The target is the S-adenosylmethionine decarboxylase proenzyme from Pseudomonadota.

Target sequence: MTIPAIKNADTGTLAGSGMHILVDHYGSLYLTDVMHIEEALTRAAREAGATILSGKFHKFGGHGGVTGVLLLAESHISIHTWPENDYAAIDIFMCGTTQPDKAVAYLEKHLRPARVEITRVNRGLPEPVVPTV

Starting minibinder sequence: GSDDDDDRARNRAIKAFIDFAFDAFIALYDAEGGSSEMEREFALPLNLQITRMTSGSVTLREAEEAFEEFLDRLRREIAANS

A model of the two together, with the target as the first chain:
């Protein structure tokens, strides 16, 4: 299941439009390393010029998959890793004067994926796909 | 300004939702023995409600209710497969 396109919180004002960047990492080196992941997301947010409000990161048992969220001023970054599939799903949503592509570049450099797929979605996105399956 | 106060209230609500969702999901995950499929199921409901709250489309209570519906569905799926 892919994460559906998500309606932007600033639907009433186009001047504050955000960029939603969906980043798929394959073959990353740090998929179970919750401390490195948290630091990488934190620094990526700072590279993009975002203000960090809080974070929540958890490493699951089993294969050691990590789920994390950084809450930013009017923005967020999330990551979900599945080490058993050599895969990480990264959502970057940033508004205003931030530079989200700097976060994308930082994460690529510091999580070291072998392959990256990037999907950029801006305001006017389709309604989210409700999971029916 | 009052816009700053509204933003702070929204951010507090989103943080409260994140804490709620992680705590509730992890409790279920641990109780049921955990699996990669459960982890995969967590991503969409979590991210969807955070985005809806950021947009102002749902309140904290509405986001928590939607997430509880996800947890109830997941519990039923686990029970049906056990």
């Amino acid at each position: 299941m892919t994460i559906p396109a998500i309606k932007n919180a600033d639907t009433g004002t186009l001047a504050g439009s955000g960029m939603h960047i969906l980043v798929d990492h394959y073959g990353s080196l740090y998929l179970t390393d919750v401390m490195h992941i948290e630091e990488a997301l934190t620094r990526a947010a700072r590279e993009a010029g975002a203000t960090i409000l809080s974070g929540k990161f958890h490493k699951f048992g089993g294969h050691g998959g990590v789920t994390g969220v950084l809450l930013l001023a009017e923005s967020h970054i999330s990551i979900h890793t599945w080490p058993e599939n050599d895969y990480a799903a990264i959502d970057i949503f940033m508004c205003g004067t931030t530079q989200p592509d700097k976060a994308v570049a930082y994460l690529e450099k510091h999580l070291r994926p072998a392959r990256v797929e990037i999907t950029r979605v801006n305001r006017g996105l389709p309604e989210p796909v409700v999971p029916t399956v | 300004g009052s816009d700053d106060d509204d933003d702070r209230a929204r951010n507090r609500a989103i943080k409260a939702f994140i804490d709620f969702a992680f705590d509730a999901f992890i409790a279920l995950y641990d109780a049921e023995g955990g699996s990669s499929e459960m982890e995969r199921e967590f991503a969409l409901p979590l991210n969807l409600q955070i985005t809806r709250m950021t947009s102002g489309s749902v309140t904290l209570r509405e986001a928590e209710e939607a997430f509880e519906e996800f947890l109830d569905r997941l519990r039923r799926e686990i029970a049906a497969n056990s």

All structures and outcomes described here are computed predictions, and none has been verified by measurement.

With binder Asp7 to Phe, Ile26 to Ala, Arg40 to Met and Ala43 to Val, predicted binding comes out weaker than for the starting design. On the first helix, Phe7 replaces a like-charge encounter with target Glu74 by packing on target Ala73, but Ala26 hardly reaches target His58, which the isoleucine covers. On the second helix, Met40 keeps the contact with target Trp82, and Val43 touches that ring as well as target His80. Lost packing at position 26 or crowding at 43 could outweigh the relief of repulsion.

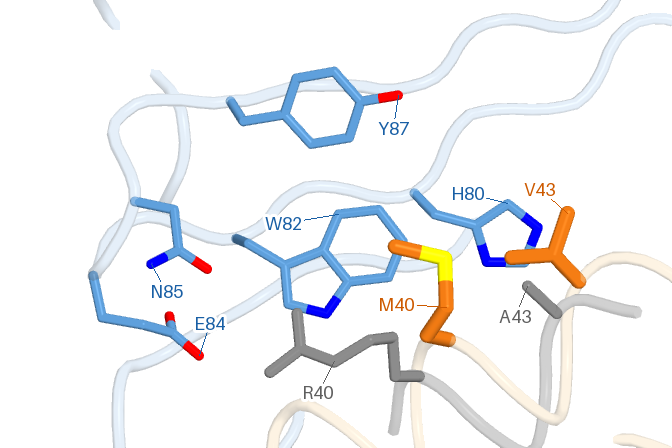
Binder Ala43 to Val and Arg40 to Met near target His80 and Trp82, with old side chains in gray, new ones in orange and target residues in blue. The close-ups each come from a single predicted structure, whose polar contacts are dashed; the text goes by what most predictions agree on, which may be fewer bonds.

Changing binder Arg40 to Phe, Asn47 to Asp and Ser57 to Glu makes predicted binding stronger. Phe40 meets target Trp82 with an aromatic ring, a plausible improvement on a flexible, charged chain. Asp47 keeps the hydrogen bond to target Ser78 and gains one to His80, although target Asp91 changes from a bonding partner into a nearby like charge. Glu57, in a loop, has no steady contact, while binder Thr54 gains packing on target Phe93. The credit cannot be divided, and all three substitutions pass into the working design.

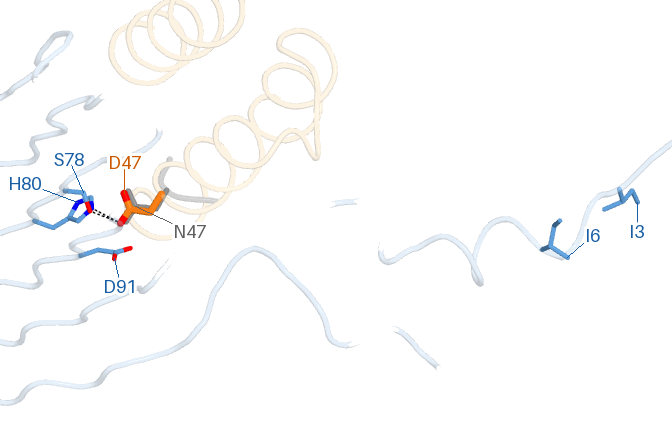
Binder Asn47 to Asp beside target Ser78, His80 and Asp91.

The combination of Lys15 to Arg, Ile18 to Val, Leu46 to Phe and Leu48 to Met, applied to this binder, yields a looser predicted complex. Arg15 hydrogen-bonds to target Ser54, Val18 adds target Val69 and Leu71 to its neighbors, Phe46 stays on Val69, and Met48 remains out of contact. However, binder Phe22 loses target Val69 and binder Phe42 loses target Phe60. The larger ring at 46 may disturb the surrounding packing more than the new contacts can repay.

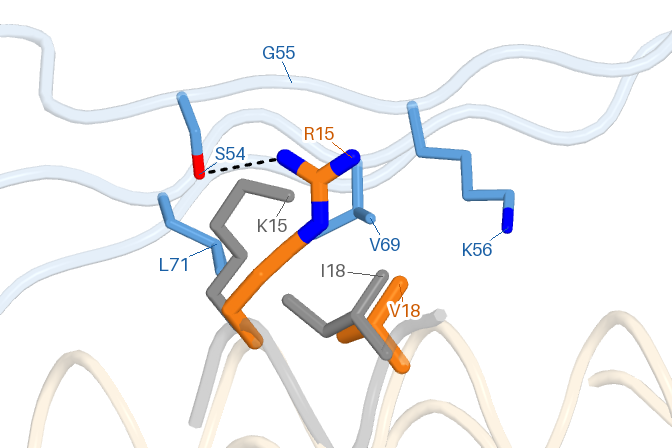
Binder Ile18 to Val and Lys15 to Arg near target Ser54, Lys56, Val69 and Leu71.

Following binder Ala9 to Arg, Phe20 to Tyr and Phe22 to Leu, the modelled complex shows impaired binding. Positions 9 and 20 have no steady target contact in either form. Phe22, by contrast, spreads across target Lys56, His58, Thr67 and Val69, and leucine retains only Lys56. A broad, flat ring seems to suit this stretch of strands better than a smaller, branched side chain.

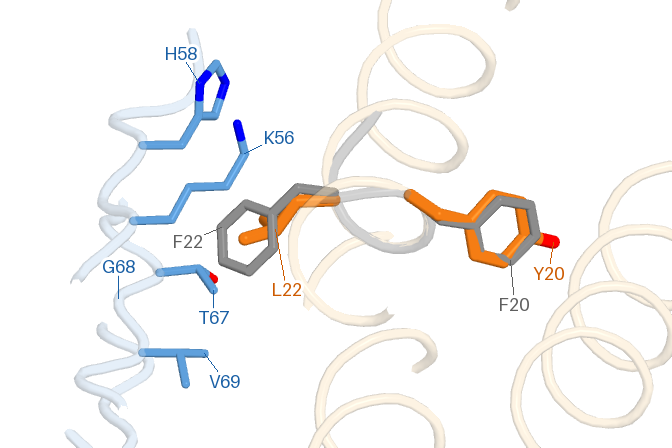
Binder Phe22 to Leu and Phe20 to Tyr, with target Lys56, His58, Thr67 and Val69.

With binder Tyr29 to Ile, Glu39 to Ser, Thr51 to Val and Gly56 to Pro, predicted binding comes out far weaker than for the working design. The variant has no reliable docked arrangement, so only the old contacts offer clues. Tyr29 and Glu39 both rest on target Phe60, which shorter side chains may miss. Valine removes the hydroxyl of Thr51 beside target His20, Phe93 and Arg123, and proline restricts a flexible loop position.

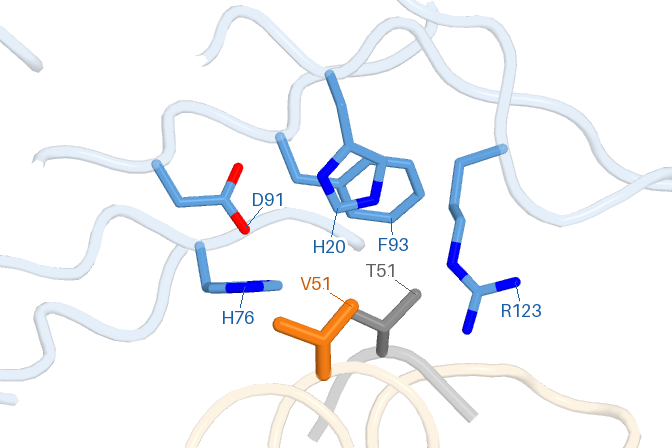
Binder Thr51 to Val, overlaid on the working design's pose, near target His20, Phe93 and Arg123.

Substituting binder Lys15 to Glu, Phe22 to Leu and Ala43 to Ile makes predicted binding much weaker. Glu15 hydrogen-bonds to target Ser54, but Leu22 again keeps only target Lys56. Ile43 touches target His80 and Trp82, while binder Asp47 loses its bond to His80 and binder Thr54 leaves target Phe93. Extra bulk at 43 may lift the second helix, compounding the loss of the ring at 22.

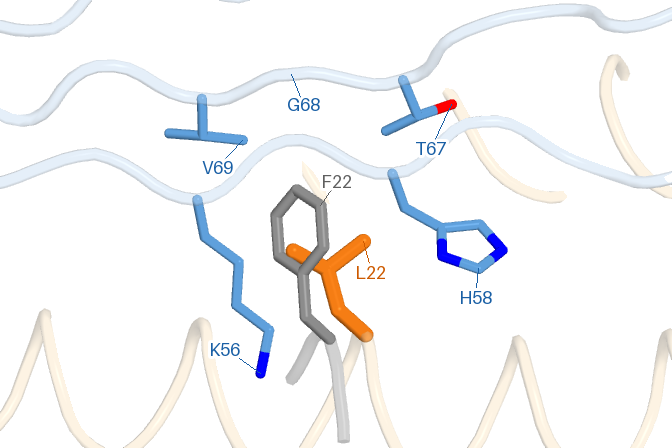
Binder Phe22 to Leu opposite target Lys56, His58, Thr67 and Val69.

Introducing Leu48 to Trp, Thr51 to Ile, Ser55 to Trp and Gly56 to Tyr into the binder yields a far looser predicted complex. No dependable pose emerges. Of the original residues, only Thr51 packs firmly on the target, while Ser55 grazes target Gly124. Every replacement is larger, so the end of the second helix and its loop may be overloaded.

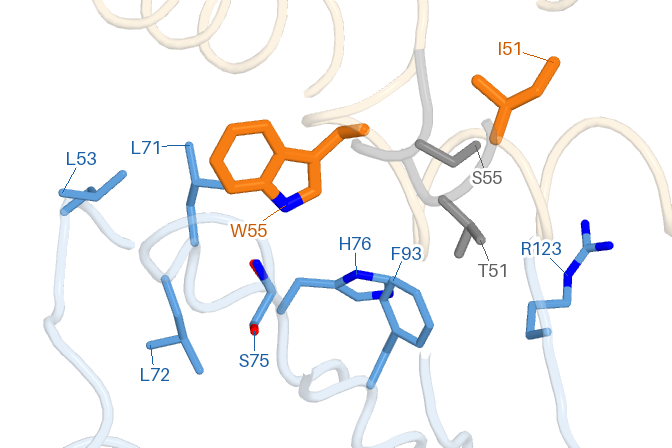
Binder Thr51 to Ile and Ser55 to Trp, overlaid on the working design's pose, near target His76, Phe93 and Arg123.

Following binder Asp47 to Gln, Ile50 to Asp and Glu57 to Arg, predicted binding is severely impaired. The variant cannot be placed with confidence. Ile50 ordinarily packs on target Val69 and His76, and burying a carboxylate there would probably be costly. The longer Gln47 may also miss the bonds that aspartate makes to target Ser78 and His80.

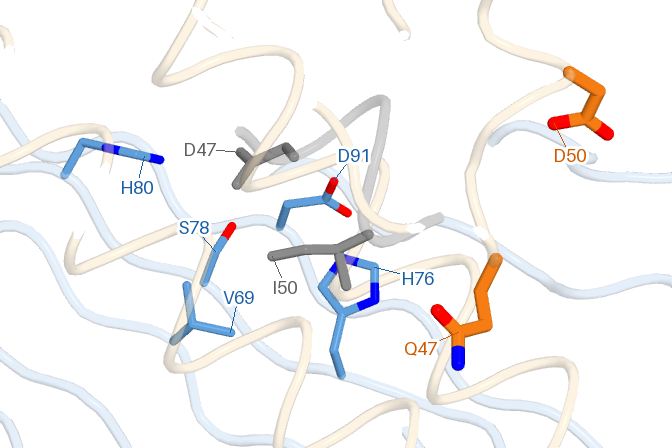
Binder Asp47 to Gln and Ile50 to Asp, overlaid on the working design's pose, with target Val69, His76, Ser78 and His80.

With binder Ile26 to Val, Phe40 to Trp, Leu46 to Met and Gly56 to His, modelled binding comes out far weaker. The first three preserve hydrophobic character but alter the shapes facing target His58, Trp82 and Val69, respectively. The fourth adds a side chain to the loop. With no trustworthy pose, the contacts cannot explain so large a loss.

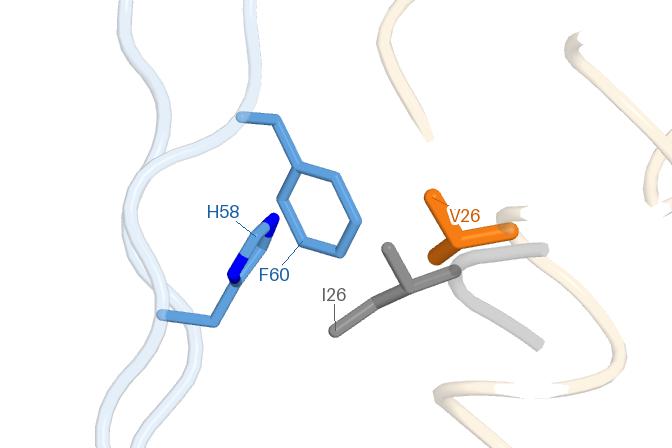
Binder Ile26 to Val, overlaid on the working design's pose, beside target His58 and Phe60.

Changing binder Glu39 to Pro, Leu46 to Glu and Ile50 to Val makes predicted binding much weaker. The position of the binder becomes uncertain. Proline may distort the second helix where it meets target Phe60, glutamate brings charge to a hydrophobic contact with target Val69, and valine shortens the neighboring contact with Val69 and His76.

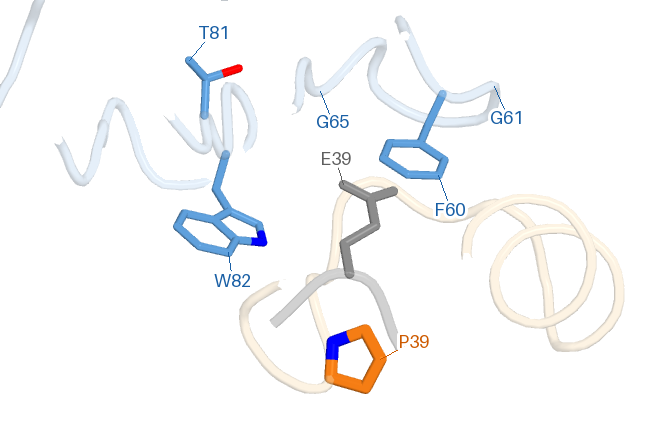
Binder Glu39 to Pro, overlaid on the working design's pose, near target Phe60, Gly65 and Trp82.

The set of Phe22 to Leu, Phe25 to Met, Ser36 to Asn and Ser55 to Val, applied to the binder, yields a much looser predicted complex. No convincing pose is found. The variant gives up both the broad ring at 22 and the ring that position 25 lays on target Phe60, and it alters the serine that bonds to target Glu84. Losing aromatic surface from the first helix is a plausible cause.

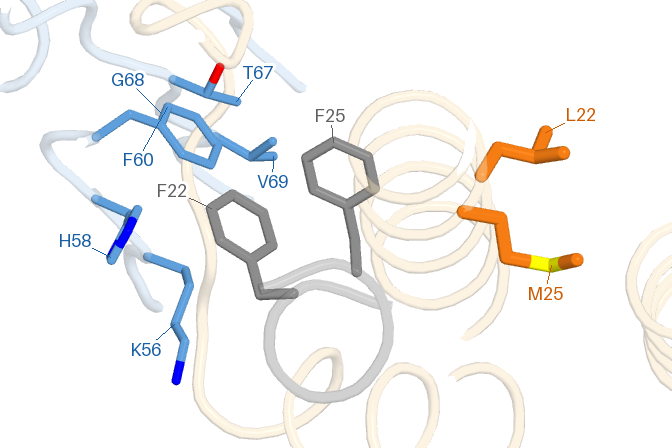
Binder Phe22 to Leu and Phe25 to Met, overlaid on the working design's pose, with target Lys56, His58, Phe60 and Val69.

Following binder Asp7 to Arg, Glu39 to Arg, Thr54 to Gln and Ser55 to Leu, the modelled complex shows improved binding. Arg7 turns the repulsion with target Glu74 into a salt bridge. Arg39 keeps the packing on target Phe60, extends it to Gly65 and Trp82, and hydrogen-bonds to target Thr67 and the backbone of Val66 and Thr81, a role suited to its long chain and multiple donors.

Farther along that helix, Gln54 gives up packing on target Glu74 but bonds to His76 and the Ser75 backbone while staying on Phe93. Leu55 packs on target Ser17, Phe93 and Arg123, where serine offers almost nothing. Any of these may contribute, and all four are carried into the working design.

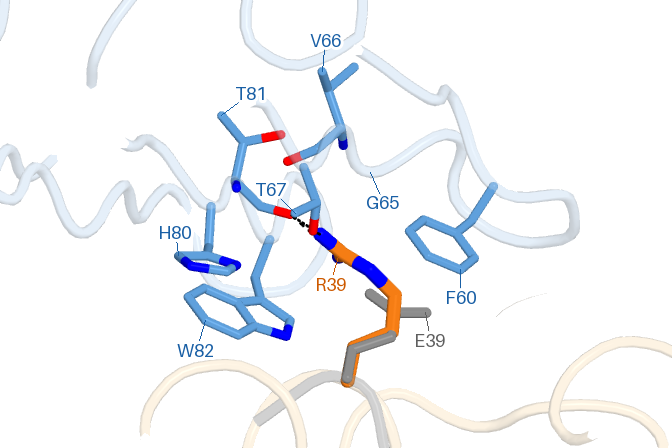
Binder Glu39 to Arg among target Phe60, Gly65, Val66, Thr67, Thr81 and Trp82.

With binder Lys15 to Ile, Phe25 to Val, Ile26 to Val and Thr51 to Leu, predicted binding comes out weaker than for the new working design. Ile15 adds contact with target Leu71 and Val26 keeps its partners, but Val25 scarcely reaches target Phe60. Leu51 trades target His20 for His76 while remaining on Phe93. The missing ring at 25 is a likely cost, and the shift at 51 may add to it.

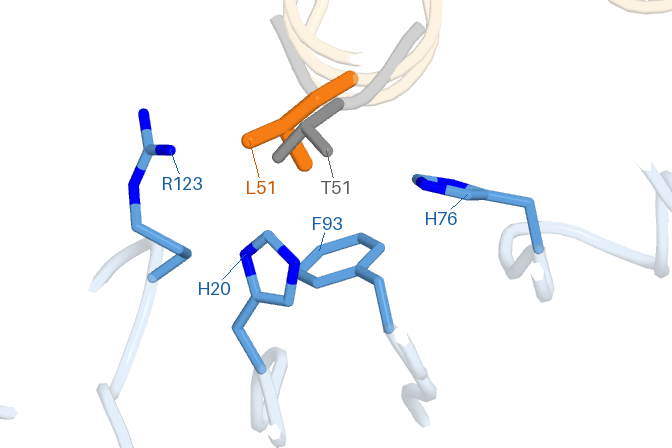
Binder Thr51 to Leu near target His20, His76 and Phe93.

Substituting binder Lys15 to Val, Phe22 to Tyr and Leu55 to Tyr makes predicted binding weaker. Val15 only brushes target Ser54. Tyr22 bonds to the backbone of target Lys56 and Val69 but loses packing on Phe57 and Gly68, and Tyr55 gains a bond to the target Arg123 backbone while leaving Ser17. Binder Asp47 also loses its bond to target His80. The new hydrogen bonds apparently fail to compensate for the disturbed fit.

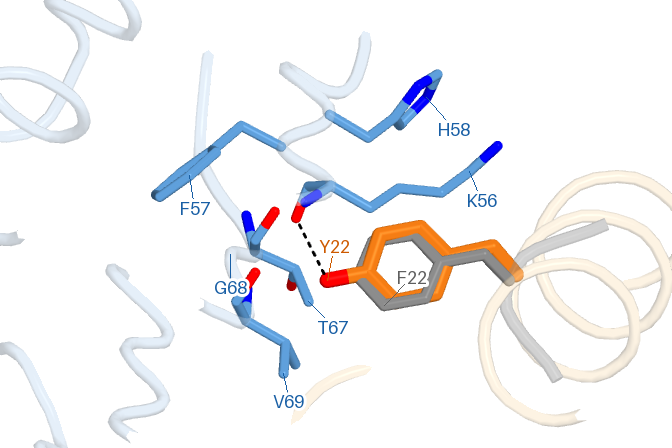
Binder Phe22 to Tyr against target Lys56, Phe57, His58, Gly68 and Val69.

Introducing Arg10 to Glu, Phe22 to Tyr, Phe42 to Tyr and Ile50 to Val into the binder yields a far looser predicted complex. Its pose is unresolved. Glu10 could be repelled by target Glu74, and both tyrosines bring hydroxyls to positions that pack around target Thr67. Since Tyr22 docks in the preceding variant, it is unlikely to be the whole explanation. Ile50 to Val has now accompanied the loss of a clear pose twice.

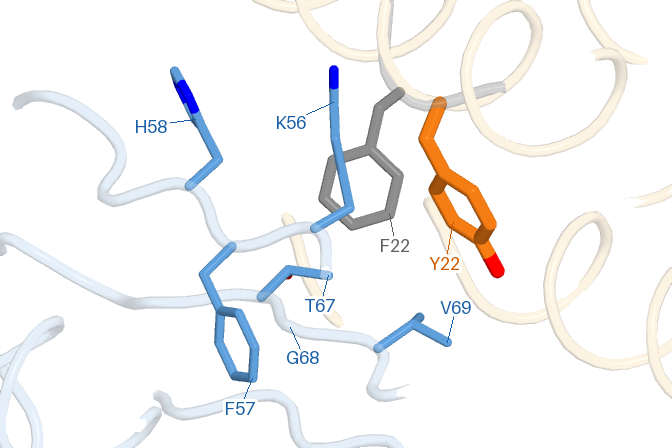
Binder Phe22 to Tyr, overlaid on the working design's pose, with target Lys56, His58, Thr67 and Val69.

Following binder Asp19 to Asn, Arg39 to Gln and Asp47 to Gly, the modelled complex shows impaired binding. Neutral Asn19 forfeits the salt bridge to target Lys56. Gln39 preserves the hydrogen bonding of arginine but no longer packs on target Trp82. Gly47 cannot bond to target Ser78 or His80 and may loosen the helix. Removing the like charge beside target Asp91 does not appear to offset these losses.

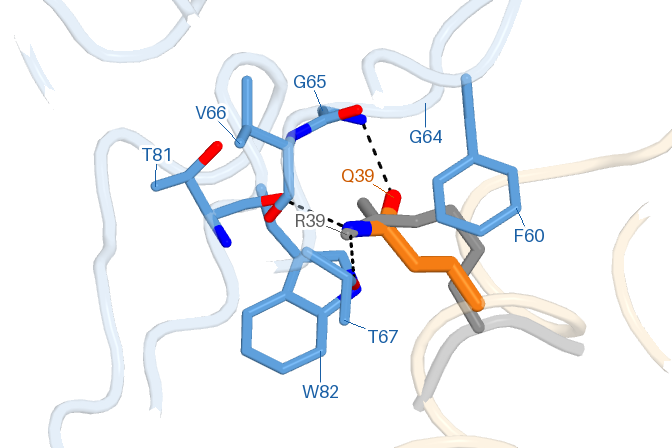
Binder Arg39 to Gln near target Phe60, Gly65, Val66, Thr67, Thr81 and Trp82.

With binder Ser36 to Tyr, Ala43 to Leu and Gln54 to His, predicted binding comes out weaker. His54 reproduces the glutamine's bonds to target Ser75 and His76. Tyr36, however, exchanges hydrogen bonds to target Trp82 and Glu84 for packing on Trp82 and Asn85, and Leu43 puts more bulk against target His80 and Trp82. Small side chains may fit this part of the helix better.

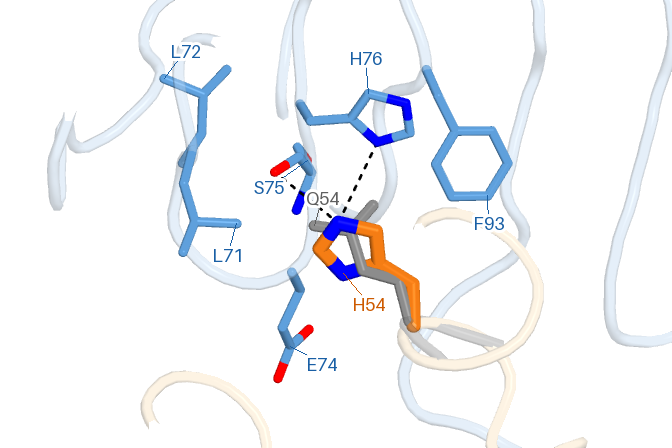
Binder Gln54 to His beside target Glu74, Ser75, His76 and Phe93.

Changing binder Lys15 to Ala, Tyr29 to Asp and Gly56 to Ser makes predicted binding weaker. Ala15 loses most of the contact with target Ser54, and Ser56 stays clear of the target. Asp29 still touches target Phe60 and bonds to the Gly61 backbone, but a carboxylate is probably a poorer partner for that ring than tyrosine. Binder Ile26 also slips off target Phe60, and binder Thr51 off target Phe93.

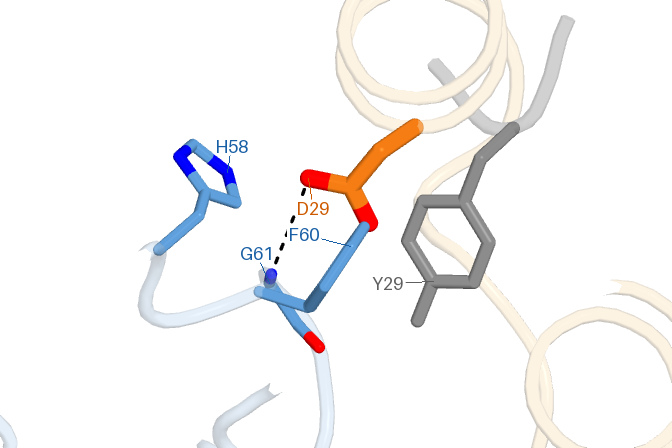
Binder Tyr29 to Asp near target His58, Phe60 and Gly61.

The combination of Arg10 to Ser, Asn11 to Gln, Ile18 to Ala and Tyr29 to Trp, applied to the binder, yields a much looser predicted complex. Ser10 gives up only a glancing contact with target Glu74, and Gln11 stays on target Leu53. Ala18 loses the packing on target Lys56 and most of that on Leu71, while Trp29 keeps target Phe60 but not the bond to Gly61. A gap beneath the first helix at position 18 could account for much of the loss.

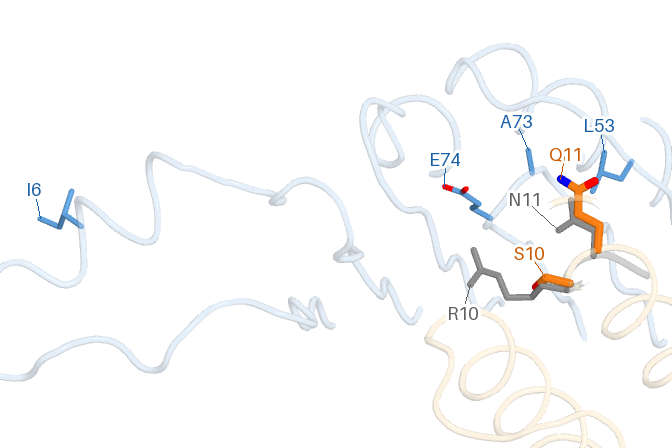
Binder Asn11 to Gln and Arg10 to Ser near target Leu53, Ala73 and Glu74.

The best design overall is therefore the working design carrying Asp7 to Arg, Glu39 to Arg, Arg40 to Phe, Asn47 to Asp, Thr54 to Gln, Ser55 to Leu and Ser57 to Glu. It is predicted to bind far better than the starting design, with a confidently modelled interface that also includes salt bridges from binder Asp23 to target Lys56 and from binder Glu57 to target Arg123.

Final sequence: GSDDDDRRARNRAIKAFIDFAFDAFIALYDAEGGSSEMRFEFALPLDLQITRMQLGEVTLREAEEAFEEFLDRLRREIAANS

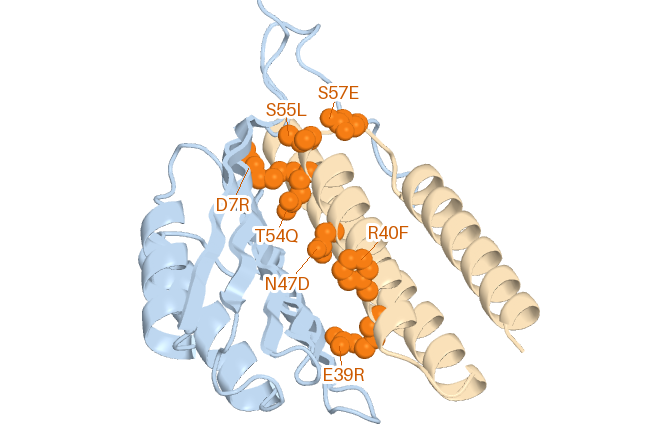
The final complex, with the target in pale blue, the binder in pale orange and side chains that differ from the start as orange spheres.

The predictions favor two helices that lay closely fitted hydrophobic side chains across the target's strands and adjoining loops, although no substitution is tested alone. On the binder's first helix, they favor Phe22 over target Lys56, His58, Thr67 and Val69, Ile18 against target Lys56 and Leu71, and Phe25, Ile26 and Tyr29 around target Phe60. On the second, they favor a ring at 40 for target Trp82, aliphatic Leu46 and Ile50 on target Val69, and Leu55 on target Phe93.

The favored polar residues each have a specific partner. Binder Arg7 offers a positive charge to target Glu74, while binder Asp19, Asp23 and Glu57 offer negative charges to target Lys56 and Arg123. Binder Arg39 and Gln54 supply long hydrogen-bond donors that reach the target's backbone, and binder Asp47 supplies a short acceptor for target Ser78 and His80. Small residues are preferred at binder Ser36, Ala43, Thr51 and Gly56.

The changes to avoid, judging by the variants predicted to bind less well, are shrinking the binder's hydrophobic residues at 18, 22, 25, 26 or 50, adding a hydroxyl at 22, placing charge at 46 or 50, enlarging Ala43, and putting proline in the second helix or the loop after it. Extra contacts are of little predicted value when they come at the expense of the existing fit.